Designing a minibinder against a bacterial HEPN domain-containing protein

The binder covers a largely helical surface of a bacterial HEPN domain-containing protein, along with nearby loops. This surface mixes basic, acidic and aromatic side chains, and the 68-residue minibinder meets it with its second and third helices. All structures and binding effects described here are inferred by computation, not observed in experiments.

Target sequence: MKFDDRYFSKFNFTEEQIDKNFKNALKDLNIAKKDKFLEVKFSYVYTAFIKAGIALLSVYQVKIKSMPGHHFKIIEKIAQILKDDSVLTLGNIMRSKRNLDFYAGGVEVTEKECSEFIKFTEKVFTKIKNIIYG

Starting binder: DELRERAREIAERARPDASEEAINSIVNTFERYVERRGFGEEDEELALDDFADIVEDFYDEYERRHHQ

The predicted pose of the binder on its target:
């Protein structure tokens, strides 16, 4: 698996650090599932998804660099590692909705859309968990 | 404050020749986004990471609004 060094750098993660990264992602997913306000639910499901990607990258001893478009690179790698093109499709839909929320002044995530994002993200978490813990 | 200052650094790094007006506008937009999303204080690094990811779109939107 190759990582473009413009976006990624080598970093030695311990098993404890990888576990902490995944648990941090789980915390956000739980907030998304338990909260009642759709904007909060969407914000935390997207954050949980990105954090799960960061946890997955840490298994490969790789850190993402914070720069324009780096979330797209994380999503791309999750899709490649999991061999699941739906990650690329749905991950980028979530990223685009985050972008539109800044500017449109009213692009709302519906309850159905938010539920679908959460269900999708739970499936991604299951796959990543199996890679991290075996 | 610290969050605004760090967001400003991200904006300047993305476009070093951007005008003061453009930088202030996109940093203001970022701050409003953080408030609307309900991020807690411990999420500041993620808010800045999120801003770094989208900052070019902030500049593009600013230019679009000021051409119309």
């Amino acid at each position: 698996m190759k990582f473009d060094d413009r976006y990624f750098s080598k970093f030695n993660f311990t098993e404890e650090q990888i576990d902490k990264n995944f648990k941090n992602a789980l915390k956000d997913l739980n907030i998304a599932k338990k909260d009642k306000f759709l904007e909060v639910k969407f914000s935390y499901v997207y954050t949980a998804f990105i954090k799960a990607g960061i946890a997955l990258l840490s298994v490969y001893q790789v850190k993402i660099k914070s720069m324009p478009g780096h979330h797209f690179k994380i999503i791309e790698k999750i899709a490649q590692i999991l061999k699941d093109d739906s990650v690329l499709t749905l991950g980028n839909i979530m990223r685009s909705k985050r972008n539109l929320d800044f500017y449109a002044g009213g692009v709302e995530v519906t309850e159905k859309e938010c539920s679908e994002f959460i269900k999708f993200t739970e499936k991604v978490f299951t796959k990543i968990k199996n890679i991290i813990y075996g | 404050d610290e969050l605004r200052e760090r967001a400003r650094e991200i904006a300047e790094r993305a476009r070093p020749d951007a005008s003061e007006e453009a930088i202030n506008s996109i940093v203001n937009t970022f701050e409003r986004y953080v408030e609307r999303r309900g991020f807690g204080e411990e999420d500041e690094e993620l808010a800045l990471d999120d801003f770094a990811d989208i900052v070019e779109d902030f500049y593009d939107e600013y230019e679009r609004r000021h051409h119309q």

D53Q+F58W, in binder helix 3, ranks far worse than the starting design. Binder D53 normally hydrogen-bonds to the backbone of target G69, H70 and H71 and forms salt bridges with target R95 and R98, while binder F58 rests on target F102 and Y103. The mutant cannot be placed reliably on the target. Losing the charge at 53 is a plausible cause, though the bulkier tryptophan may contribute.

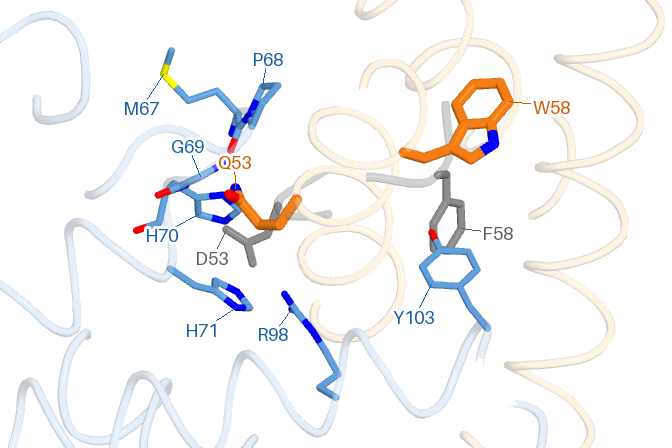
D53Q+F58W laid onto the starting pose near target G69, H70, H71, R98 and Y103, with old side chains gray, new ones orange and target residues blue. Throughout, dashed lines are the polar contacts of just the one model drawn; only those that persist from model to model count as bonds in the text.

R36F+E61W ranks worse than the start. In helix 2, binder R36 donates a hydrogen bond to the backbone of target D101, which phenylalanine cannot do, and the ring finds no lasting partner. Binder W61 lies against target Y103 as the glutamate did. Some packing is gained nearby, but perhaps too little to offset the lost hydrogen bonding.

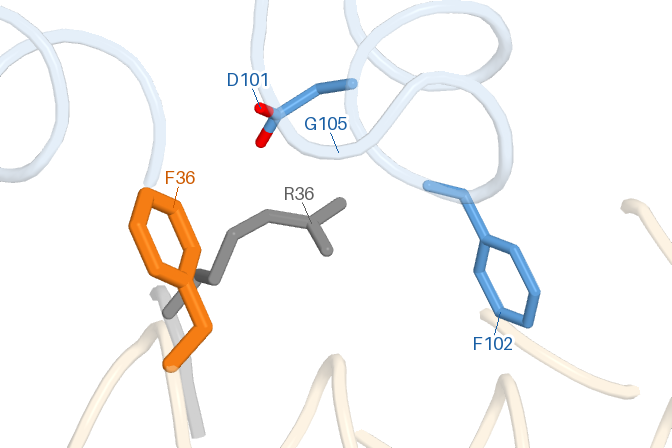
R36F near target D101, F102 and G105.

D50S+E61F ranks about level with the start, which remains the best design so far. Binder S50, in helix 3, gives up the salt bridge to target R98 and only grazes the surface, while F61 keeps the contact with target Y103. That salt bridge appears dispensable, unless other gains mask its loss.

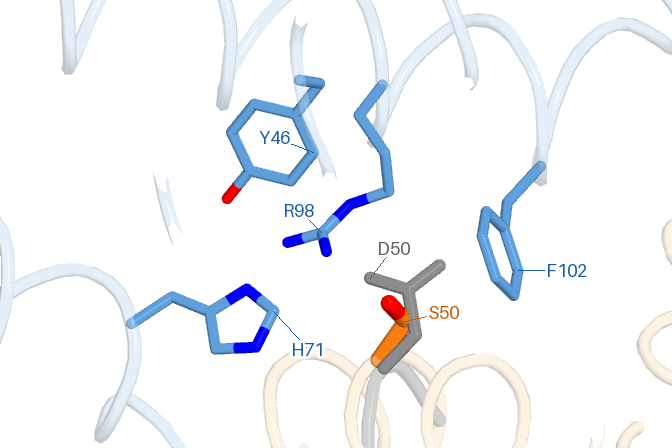
D50S beside target Y46, H71, R98 and F102.

D50M+A52V is computed to be favorable, and both changes are carried forward. Binder M50 trades the salt bridge for packing against target Y46, T47 and R98. Binder A52 hardly reaches the target, whereas valine sits against target M67, P68 and H70. Both changes add nonpolar contact from helix 3, and either could account for the gain.

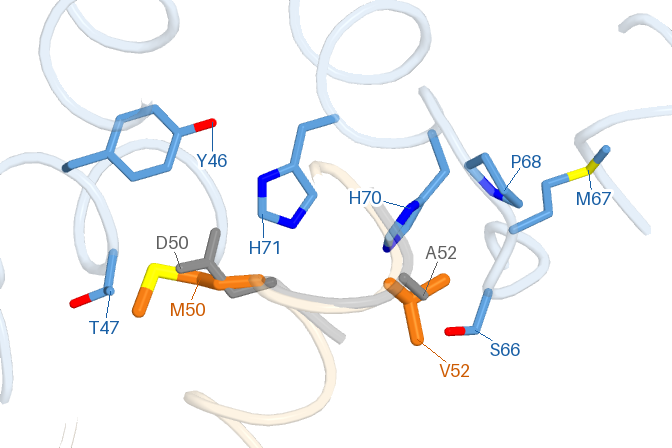
D50M+A52V among target Y46, T47, M67, P68 and H70.

Y33E ranks far worse than the best design so far. In helix 2, binder Y33 hydrogen-bonds to target S43 and leans on target D101 and F102. Glutamate retains only the F102 contact. The penalty probably comes from losing the ring and its hydroxyl, and perhaps from bringing a negative charge near target D101.

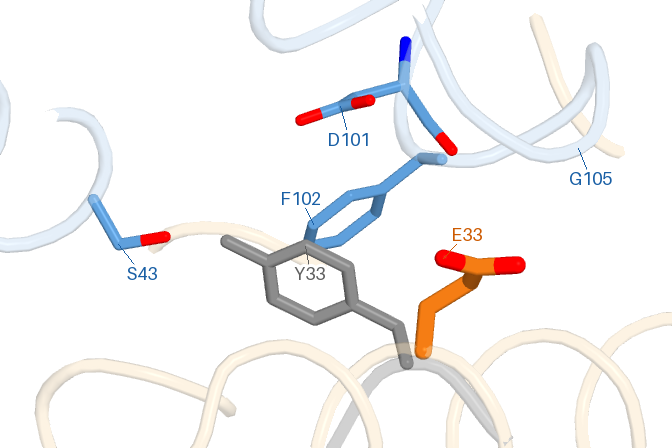
Y33E near target S43, D101 and F102.

F58A ranks better and joins the best design so far. The binder's phenylalanine lay on target F102 and Y103, which alanine scarcely reaches. However, binder T29, F30 and F51 now all meet target F102. Removing the large ring may let the two binder helices settle more closely around it, so a side chain that makes contacts is not necessarily helping.

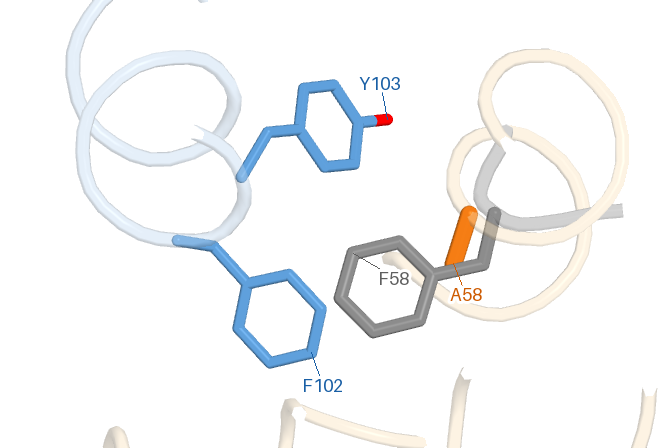
F58A opposite target F102 and Y103.

R37Q+I54D is computed to be unfavorable and is dropped. Binder R37, in helix 2, hydrogen-bonds to target S43, while the shorter glutamine only brushes that area. Binder I54 fits against target R98, N99 and F102. Aspartate keeps F102 and adds a hydrogen bond to target Y103, but binder T29 and F30 lose their hold on F102. Burying a carboxylate beside these rings may cost more than the new bond returns.

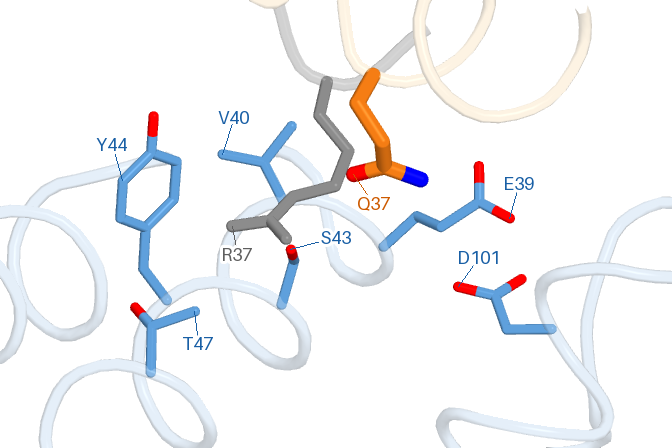
R37Q near target E39, V40, S43 and D101.

L46K+A58G ranks worse than the best design so far. Binder L46, in helix 3, lies against target T47 and K51. Lysine instead touches target Y44 and T47 and pairs with target D28, while the backbone of binder G58 hydrogen-bonds to target Y103. Elsewhere, binder F39 leaves target Y44, and salt bridges both form and break. These mixed contacts do not explain the result, though glycine may destabilize the helix and lysine may be repelled by target K51.

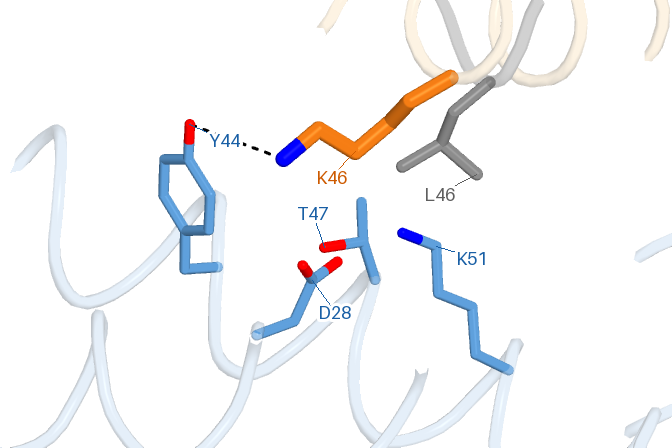
L46K among target D28, Y44, T47 and K51.

With R37L+D57T, the ranking is essentially unchanged, and neither change is kept. Binder L37 replaces the hydrogen bond to target S43 with packing on target E39, V40 and S43. In helix 3, binder T57 loses the aspartate's salt bridge to target R95 and hydrogen bond to target N99. The leucine's packing and a new salt bridge from binder R36 to target D101 may compensate.

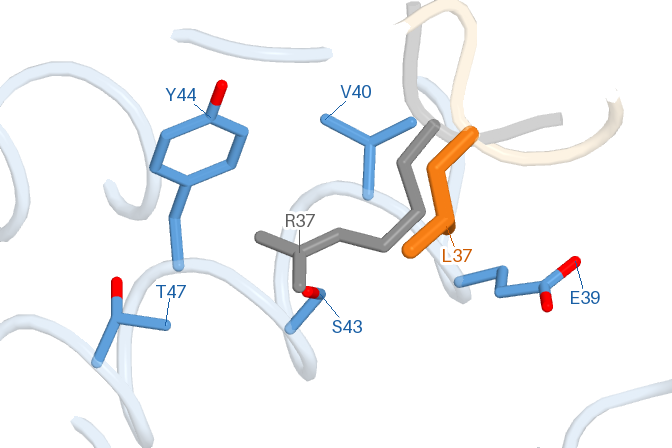
R37L beside target E39, V40 and S43.

F39L+I54M is computed to be roughly neutral and is not carried forward. In a binder loop, F39 rests on target Y44, a contact that leucine mostly loses. Binder M54 keeps the isoleucine's partners, target R98, N99 and F102, and also reaches Y103. The two effects may cancel, or both may be small.

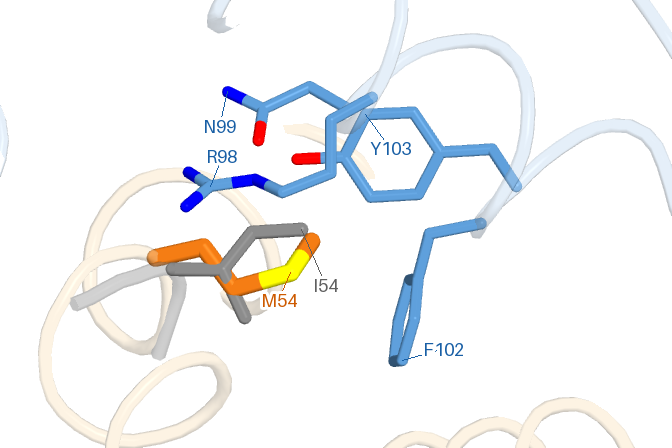
I54M against target R98, N99, F102 and Y103.

T29L+F30L ranks better and becomes the best design so far. Both positions, in binder helix 2, already touch target F102. The leucines preserve this, L29 extends to target Y103, and binder Y33 gains a hydrogen bond to target S43. Leucine suits an aromatic surface and favors a helix more than threonine does, which could explain the gain, although neither change is tested alone.

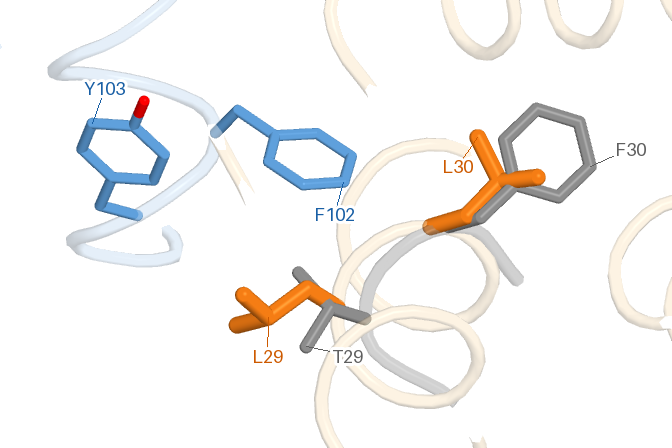
T29L+F30L beside target F102 and Y103.

R36H+D49H is computed to be strongly unfavorable and is discarded. In the best design so far, binder R36 pairs with target E39 and hydrogen-bonds to the backbone of target G105. Histidine holds neither. In helix 3, binder D49 hydrogen-bonds to target H70 and H71, whereas H49 touches target S66 and makes only a backbone hydrogen bond with H70. Each change removes a charge and polar contacts, so either could be responsible.

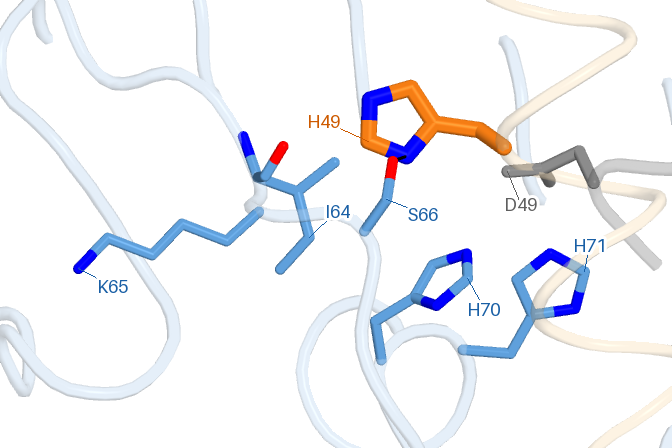
D49H near target S66, H70 and H71.

Y33M+A58R ranks far worse than the best design so far. Binder M33 touches target L100 in place of the tyrosine's partners, target S43 and F102. Binder R58 merely skims target N99, and binder L29 and F51 come away from target F102. This fits both a need for tyrosine at 33 and limited room at 58, without separating the two.

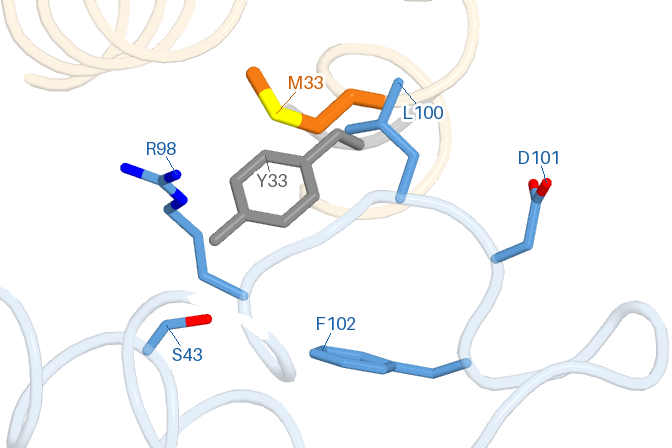
Y33M among target S43, L100, D101 and F102.

For D43F+D53Y, the computed effect is highly unfavorable, and the best design so far stands. Binder D43, in helix 3, hydrogen-bonds to target Y44, which a phenylalanine side chain cannot do. Tyrosine at 53 puts a large neutral ring where a small carboxylate nestles between target backbone and arginines. The mutant has no dependable pose, so any explanation rests on the old contacts.

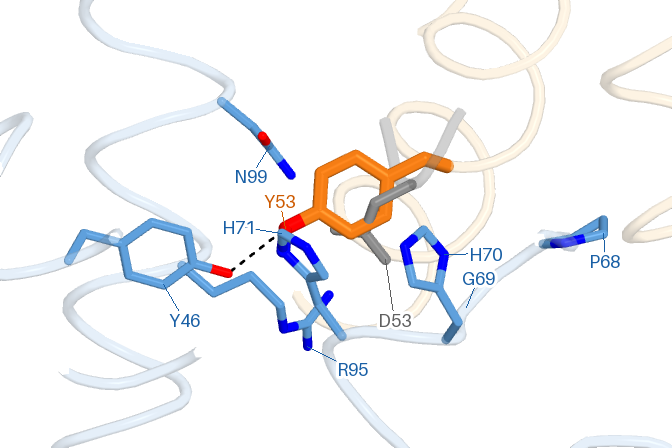
D53Y near target G69, H70, H71 and R95.

Y33F+D53N ranks far worse and is not kept. Both changes nearly preserve shape, yet the binder's position on the target becomes uncertain. Binder F33 lacks the hydroxyl that bonds to target S43, and N53 lacks the charge that pairs with target R95 and R98. Glutamine, tyrosine and asparagine at 53 all accompany a lost pose, which suggests that the charge matters, though each comes with a second change.

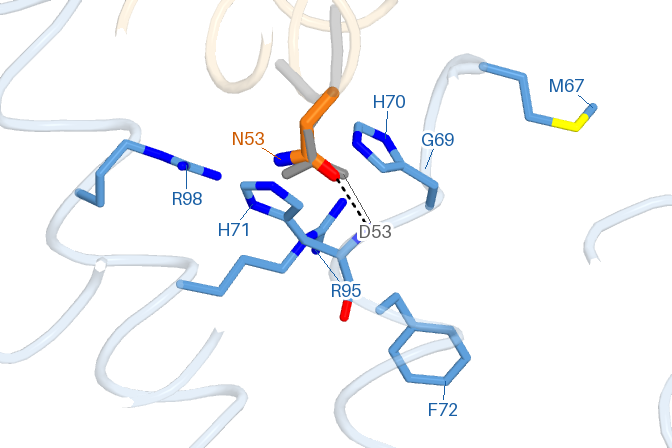
D53N near target G69, H70, H71, R95 and R98.

L46D+F51V ranks better, and both changes are kept. Binder D46 exchanges packing on target T47 for a salt bridge with target K51, despite lying close to the like charge of target D28. Binder V51 gives up the phenylalanine's contact with target F102. The salt bridge is a plausible source of the gain and fits the poorer ranking of the mutant with lysine at 46, but reduced bulk at binder position 51 may also help.

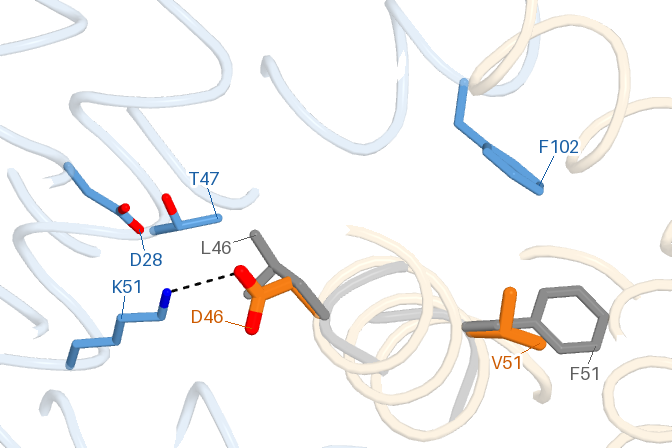
L46D+F51V with target D28, T47, K51 and F102.

The best design overall carries T29L+F30L+L46D+D50M+F51V+A52V+F58A. It ranks far better than the start, and its interface is predicted with confidence.

Final binder: DELRERAREIAERARPDASEEAINSIVNLLERYVERRGFGEEDEEDALDMVVDIVEDAYDEYERRHHQ

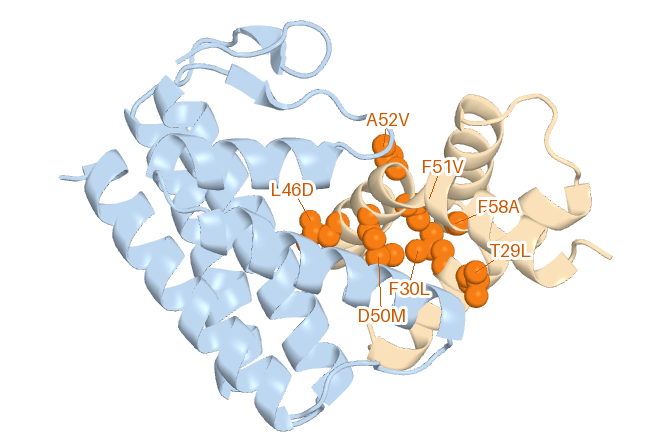
The whole final complex, with the target pale blue, the binder pale orange and side chains that differ from the start as orange spheres.

The predictions favor a binder anchored by aspartate at 53, which meets the backbone of target G69 to H71 and the charges of target R95 and R98. Binder D49 adds hydrogen bonds to the target histidines, and an acid at 46 can pair with target K51. On binder helix 2, they favor tyrosine at 33, spanning target S43 and F102, and arginine at 36, reaching the target backbone.

Around these polar contacts, the preferred side chains are aliphatic: leucines at 29 and 30, methionine at 50 and isoleucine or methionine at 54 around target F102, valine at 52 by target M67, and a small alanine at 58. Binder positions 37, 39, 57 and 61 appear more tolerant. The predictions argue against replacing binder D53, Y33 or R36 and against bulk at 58. More tentatively, since each comes with another change, they disfavor lysine at 46, histidine at 49, aspartate at 54 and glycine at 58.